# Side-chain choices in a nanobody against a DUF2293 protein

The target was a DUF2293 domain-containing protein from Mesorhizobium. Its binding site was mostly helical, with aromatic side chains bordered by acidic ones and a short loop.

Target sequence: MTAPTGRRRAIAKALTALLPLAPYADMEKIRTDAGSVHMKTLPPTIAVWLATIAHIRHMHTDYEKLLAEGYDRDSARFFVIEQTNIMLTRWRATRLLDADDEEE

Starting nanobody sequence: EVQLLESGGGEVQPGGSLRLSCAASGFTLGDYHMSWYRQAPGKQREWVSVIFYNGRIRYAESVKGRFTISRDNAKNTLYLQMSSLRAEDTAVYYCARVSLTEGGNLKKSWGQGTLVTVKP

Backbone model:
Amino acid sequence: MTAPTGRRRAIAKALTALLPLAPYADMEKIRTDAGSVHMKTLPPTIAVWLATIAHIRHMHTDYEKLLAEGYDRDSARFFVIEQTNIMLTRWRATRLLDADDEEE
Amino acid sequence: EVQLLESGGGEVQPGGSLRLSCAASGFTLGDYHMSWYRQAPGKQREWVSVIFYNGRIRYAESVKGRFTISRDNAKNTLYLQMSSLRAEDTAVYYCARVSLTEGGNLKKSWGQGTLVTVKP
């Protein structure tokens, strides 16, 4: 039972470093998603970041409401950047989304 | 004291064009995400287009290529240029300012709307 512990341990370590004050229930959902088959080719730090942003977006912003109003995914994602960063800041995250760098 | 006043609606034939305006007062329009919505009779209000505070623009699929959102920050006014109009575009059109509340939730401030009727 030693082969899966390397990546699982790296994900758990990266997650704790990224989100030191996130609630346990949120951390468990993010950890599970970051360890999913769809993310297994990503470095653990990148998988944890992408899983964190997806989790906050779905659970802690108005993202789903905006989609229900007819916004496309990219617009809804841009719209909720500030809400996402409020939650990241609350969890003392070491990284934030940068709205200005997303300008195309 | 936030006020939004839409104008420019009217009757038009299919294939025609209209330009809607939304005059804003009580705030600086360029500091906010600004959207156009529409509400057809008996339907829910639906999003049409947005211009974000940084100038990024997006459209609902049903209007892409036919409608153009813009703003003039010097005049504190939002615009929607509509072309190739169809019967299904008949609706009351609203502009909206979208902001965050102190609690971190999104809030919309609405104008009173302007009616667009596309007649056969």

Residues are numbered sequentially along each chain, without an antibody numbering scheme. All structures were computed, so every binding effect is a prediction rather than a measurement. Each trial modified the best design so far, called the template, and was compared with it.

## CDR1 and the edges of the site

Trial 1 tested p.Ser35Ala in CDR1, where serine hydrogen-bonded to target Tyr71. The variant kept about the same predicted affinity, and the template stayed. Alanine only grazed Tyr71, suggesting that the bond contributed little.

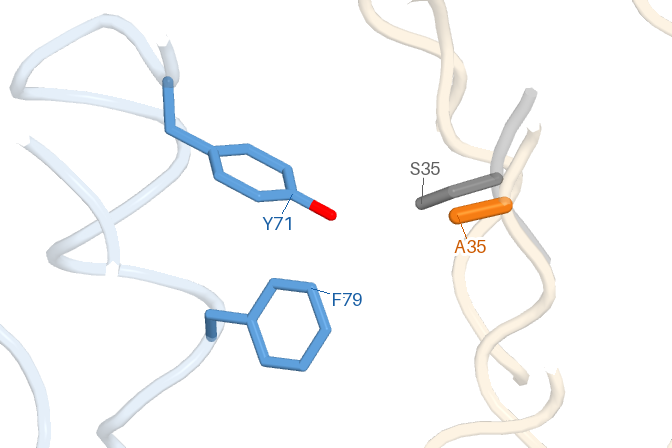
The p.Ser35Ala site with target Tyr71 and Phe79, showing the old side chain in gray, the new in orange and target residues in blue. In every panel, a dashed line is a polar contact in that particular model; a bond that most other predictions lack is treated as absent in the text.

Trial 2 tested p.Arg58Asn/p.Leu100His. In CDR2, Arg58 formed salt bridges with target Asp72 and Asp74, while Leu100 in CDR3 lay against target Glu82 and Gln83. Relative to the template, the pair was predicted to bind better, and it became the new template. Asn58 hydrogen-bonded to target Ser75, and His100 touched and hydrogen-bonded to Glu82. This trial alone could not separate their effects.

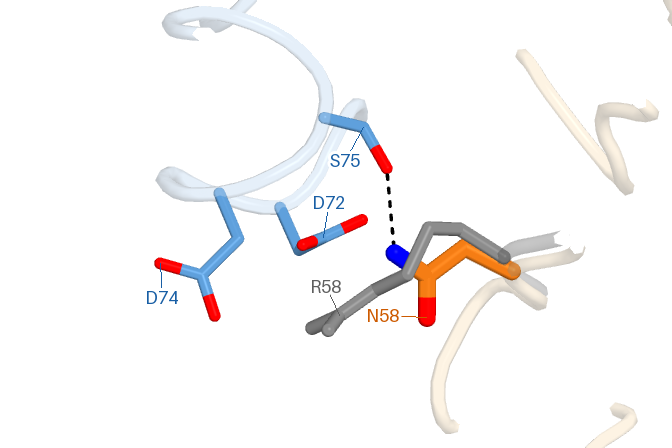
The p.Arg58Asn site with target Asp72, Asp74 and Ser75.

## The loops around target Phe78 and Gln83

Trial 3 made p.Arg56Ala in CDR2, where arginine rested on target Phe78. In summary, this was a large predicted setback, and arginine stayed. The variant could not be placed reliably on the target, so its contacts were unknown. A long side chain may have been needed to cover the ring.

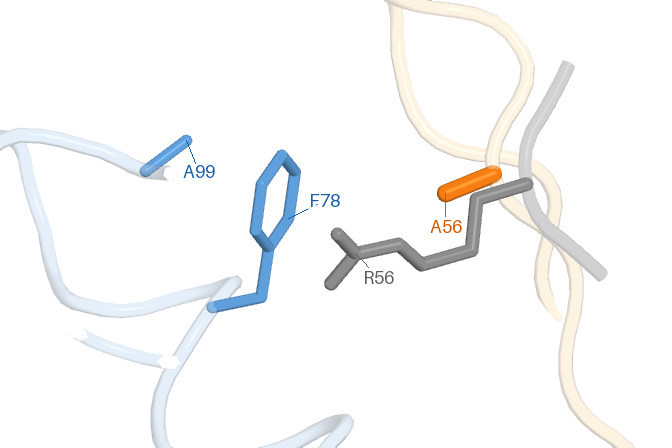
The p.Arg56Ala site with target Phe78 and Ala99.

Trial 4 combined p.His33Asn/p.Arg56Lys/p.Asn105Ser. His33 in CDR1 contacted target Phe78 and Phe79, Arg56 contacted Phe78, and Asn105 in CDR3 brushed target Gln83. The set was expected to strengthen the complex and was carried forward.

Asn33 kept the Phe79 contact, and Ser105 grazed target Asp62 and Gln83. Lys56 still covered Phe78 and added a salt bridge to target Asp74. Binder Asn58 gained contact with target Asp72 and a hydrogen bond to Asp74, while His100 lost its bond to target Glu82. Lysine's hydrocarbon stem and charged tip plausibly suited a ring beside an acid, though no substitution could be credited alone.

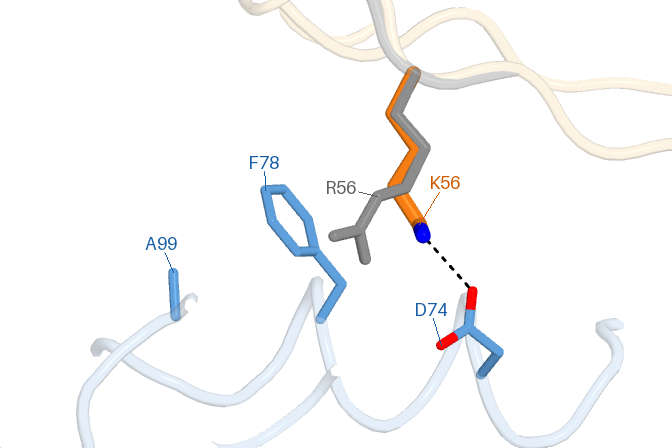
The p.Arg56Lys site with target Asp74, Phe78 and Ala99.

Trial 5 combined p.Tyr53Val/p.Asn54Trp/p.His100Tyr. In CDR2, Tyr53 leaned on target Phe78 and Asn54 just reached it, while His100 in CDR3 met target Glu82. When evaluated, the set hurt predicted binding and was dropped. Val53 had no stable contact, Trp54 met Phe78, and Tyr100 lay against target Glu82 and Gln83 while hydrogen-bonding to the backbone of target Phe79. Losing the Tyr53 ring may have outweighed these additions, but the effects were not isolated.

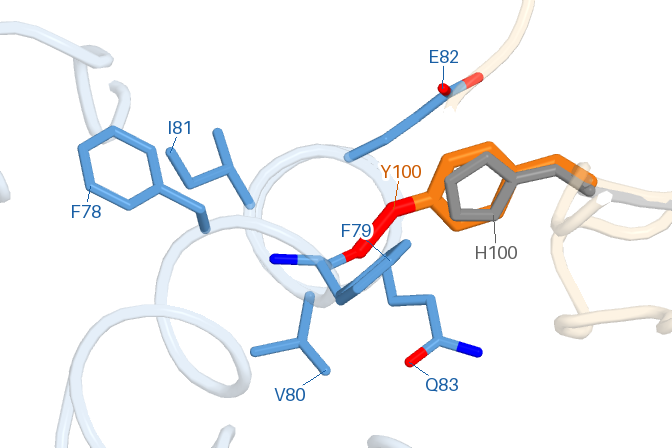
The p.His100Tyr site with target residues Phe78 through Gln83.

Trial 6 made p.Ser105Thr in CDR3, where serine lightly touched target Asp62 and Gln83. The variant roughly kept its modeled affinity, and serine stayed. Threonine made the same faint contacts, so its extra methyl group apparently found little to do.

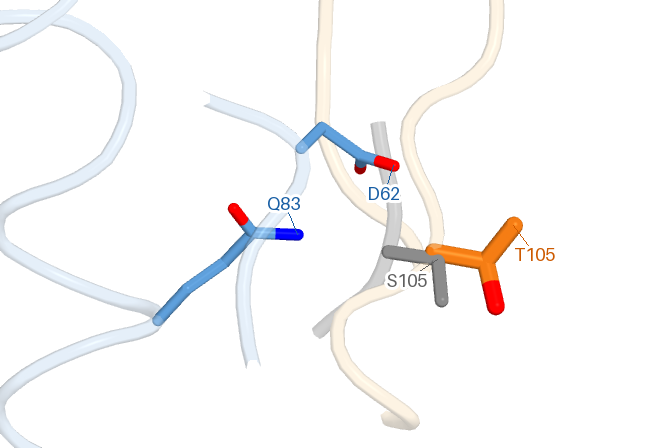
The p.Ser105Thr site with target Asp62 and Gln83.

## The aromatic center and the CDR3 rim

Trial 7 tested p.Phe52Tyr in CDR2, where phenylalanine nestled against target Ser75, Phe78 and Phe79. Relative to the template, the variant was predicted to bind far worse and was discarded. No dependable binding arrangement emerged. Perhaps the added hydroxyl lacked room, or would have been buried without a partner.

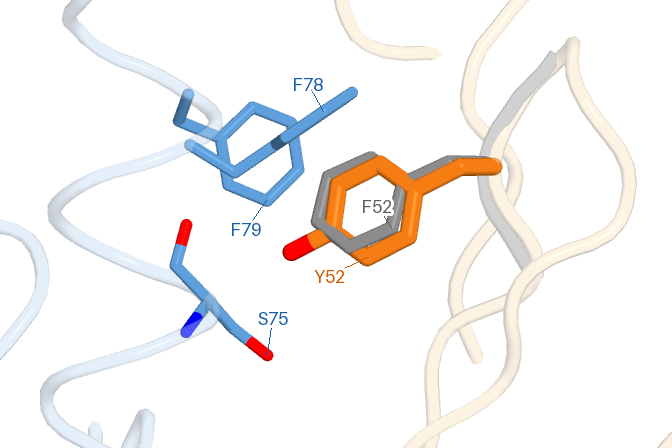
The p.Phe52Tyr variant laid onto the template's pose, with target Ser75, Phe78 and Phe79.

Trial 8 made p.Gly103Arg in CDR3, where glycine skimmed target Ile86. The prediction amounted to a neutral change, and glycine stayed. Arginine found no lasting target contact and probably faced solvent, while binder His100 regained its hydrogen bond to target Glu82.

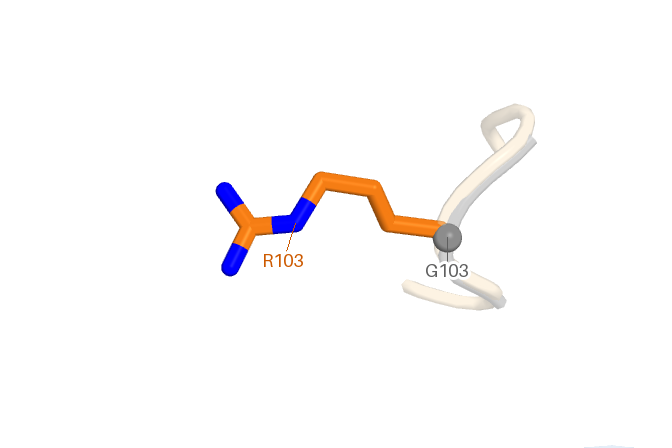
The p.Gly103Arg site, with no target residue close enough to be drawn.

Trial 9, p.Phe52Leu, replaced the ring lying against target Ser75, Phe78 and Phe79. It was expected to weaken the complex greatly and was not kept. Leucine reached both target phenylalanines but lost Ser75, and binder Asn58 lost its bond to target Asp74. Binder Asn54 now met Phe78, and His100 hydrogen-bonded to target Glu82. The shorter, branched side chain probably filled the space less well than a flat ring.

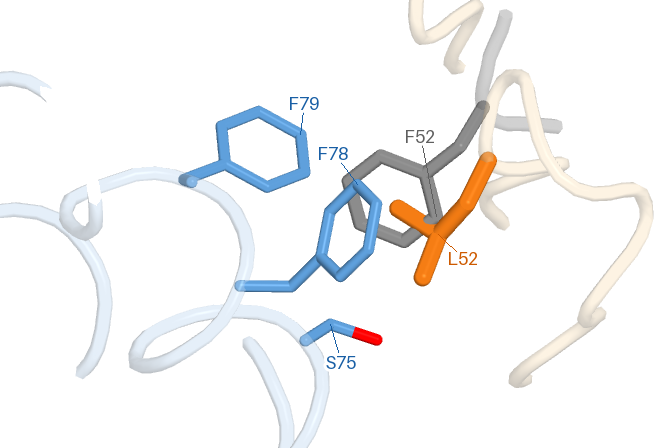
The p.Phe52Leu site with target Ser75, Phe78 and Phe79.

Trial 10 tested p.Gly104Leu in CDR3, where the glycine backbone hydrogen-bonded to target Gln83. On evaluation, it neither helped nor hurt predicted binding, and glycine stayed. The bond persisted, presumably because it required no particular side chain, and binder His100 gained contact with Gln83.

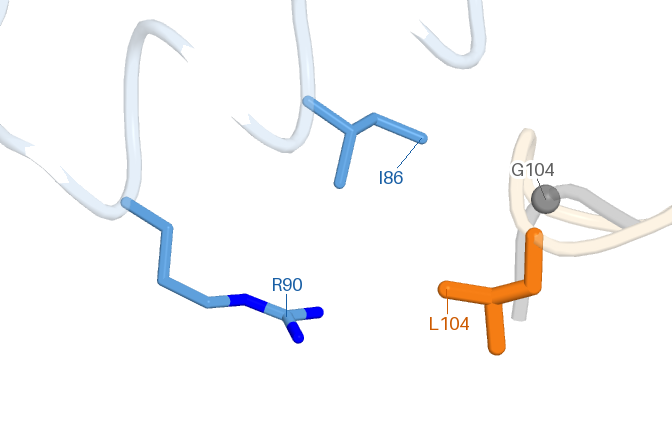
The p.Gly104Leu site with target Ile86 and Arg90.

## CDR2 and target residues Asp72 to Phe79

Trial 11 made p.Phe52Ile, again at the ring contacting target Ser75, Phe78 and Phe79. The variant lost much of its predicted affinity and was set aside. Its placement was too uncertain to assign contacts. Isoleucine branches close to the backbone and probably could not reproduce the ring's shape or reach.

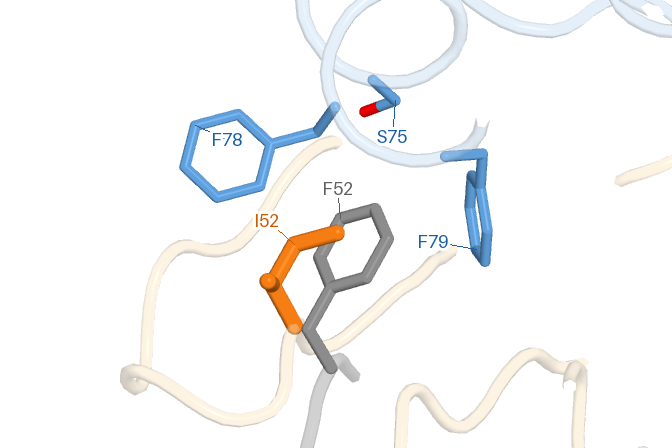
The p.Phe52Ile site with target Ser75, Phe78 and Phe79.

Trial 12 tested p.Asn58Arg, where asparagine touched target Asp72 and hydrogen-bonded to Asp74 and Ser75. Relative to the template, this reversal was predicted to bind worse, so asparagine stayed. Arginine formed salt bridges with Asp72 and Asp74, but binder Lys56 lost its own bridge to Asp74. The positive side chains may have competed for that acid, whereas neutral asparagine could share it.

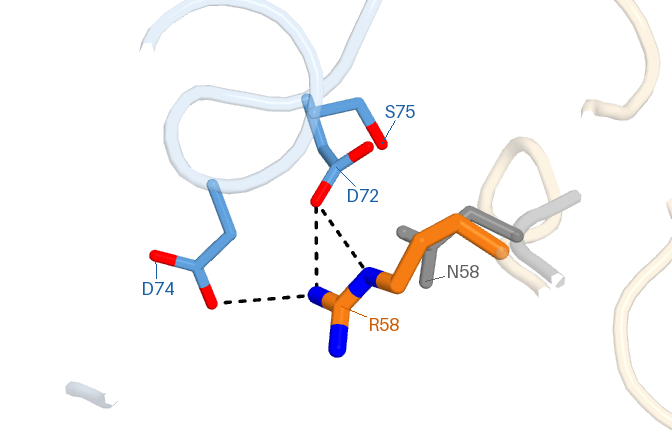
The p.Asn58Arg site with target Asp72, Asp74 and Ser75.

Trial 13, p.Phe52Met, exchanged the ring beside target Ser75, Phe78 and Phe79 for a flexible chain. The result was a predicted setback, milder than the others at this position, and phenylalanine stayed. Methionine retained all those partners and binder Asn54 gained contact with Phe78, but Asn58 lost its bond to target Asp74. Flexibility probably let methionine follow the surface without fully replacing aromatic packing.

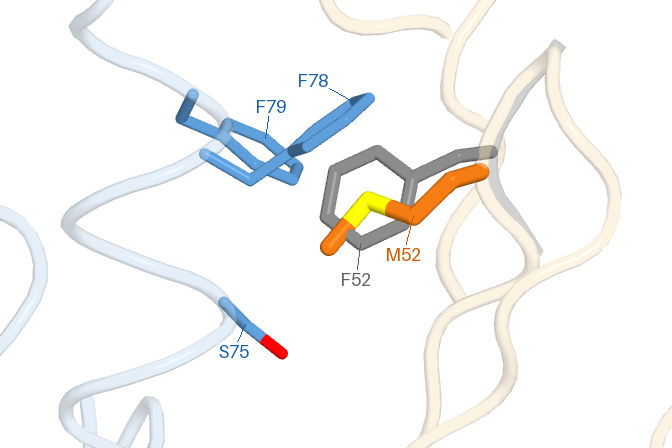
The p.Phe52Met site with target Ser75, Phe78 and Phe79.

## The surface from target Glu69 to Gln83

Trial 14 combined p.Val50Lys/p.Lys56Thr/p.Lys108Met. Val50 in CDR2 sat against target Tyr71 and Phe79, Lys56 engaged target Asp74 and Phe78, and Lys108 in CDR3 formed a salt bridge with target Glu69. The set was expected to weaken the complex severely and was dropped. No trustworthy model of the complex resulted. Putting a charge among aromatic rings or removing either salt bridge could have contributed.

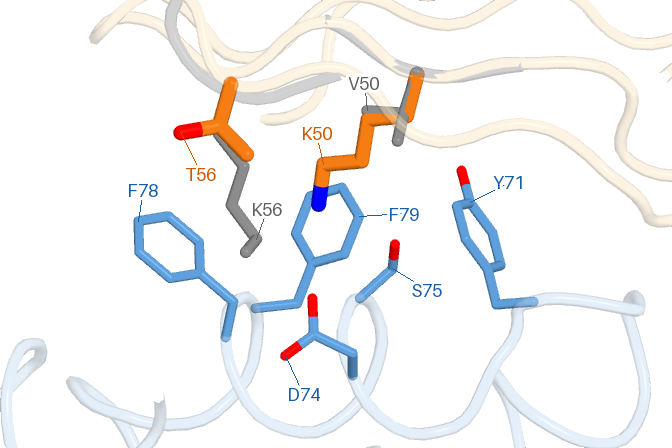
The p.Val50Lys/p.Lys56Thr sites laid onto the template's pose, with target Tyr71, Asp74, Ser75, Phe78 and Phe79.

Trial 15, p.Lys108Phe, changed only the lysine paired with target Glu69. When evaluated, it hurt predicted binding badly, and lysine stayed. The bound orientation was unresolved, but phenylalanine cannot form a salt bridge, so lost charge pairing, added bulk or both were plausible causes.

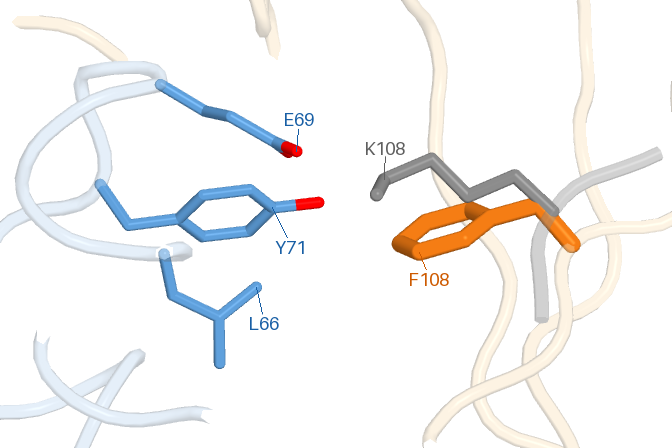
The p.Lys108Phe site with target Leu66, Glu69 and Tyr71.

Trial 16 tested p.His100Leu in CDR3, where histidine rested against target Glu82. The variant gained predicted affinity and became the template. Leucine contacted both Glu82 and target Gln83, perhaps fitting their hydrocarbon stems better. Together with trial 12, this suggested that Asn58 had supplied the gain in trial 2.

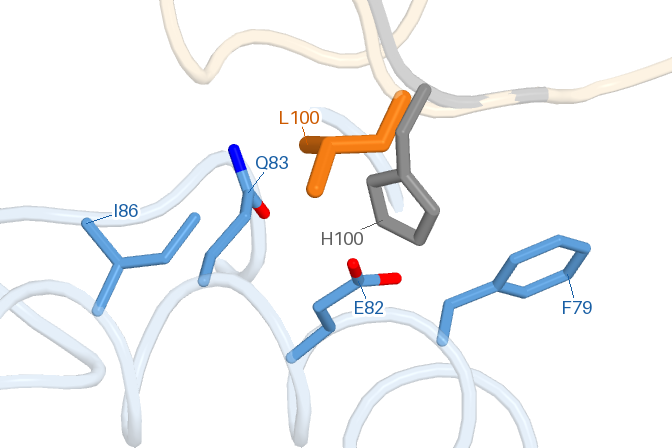
The p.His100Leu site with target Phe79, Glu82, Gln83 and Ile86.

## The whole interface

The best design differed from the start by p.His33Asn/p.Arg56Lys/p.Arg58Asn/p.Asn105Ser. It was predicted to bind far better than the start, with moderate confidence in its modeled interface.

Final nanobody sequence: EVQLLESGGGEVQPGGSLRLSCAASGFTLGDYNMSWYRQAPGKQREWVSVIFYNGKINYAESVKGRFTISRDNAKNTLYLQMSSLRAEDTAVYYCARVSLTEGGSLKKSWGQGTLVTVKP

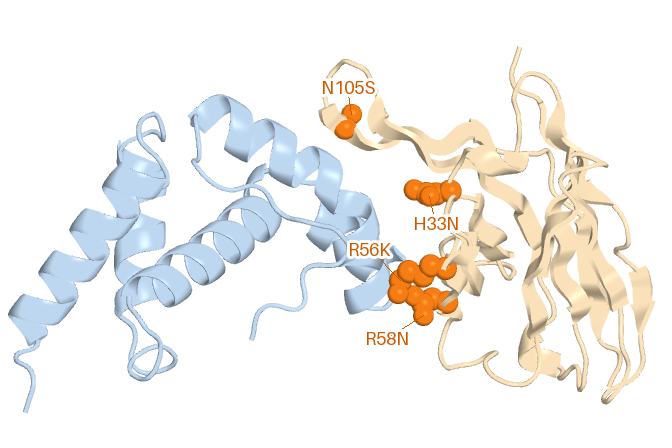
The final complex, with the target in pale blue, the binder in pale orange and side chains that differ from the start as orange spheres.

The predictions favored nonpolar cover for target Phe78 and Phe79, centered on phenylalanine at binder position 52. Around it they favored a long, positive side chain at 56, neutral asparagine at 58, leucine over histidine at 100, and lysine at 108 opposite target Glu69.

Binder Asn33, Val50, Tyr53, Val98 and Leu106 also lined the aromatic patch, while framework Tyr37 and Trp47 held target residues Glu69 to Tyr71, although none was varied alone. Binder positions 35, 103, 104 and 105 tolerated the single substitutions tried without predicted benefit.

The predictions argued against replacing binder Phe52, even with tyrosine, trimming position 56 to alanine, placing arginine at 58 beside Lys56, or trading Lys108 for a bulky nonpolar side chain.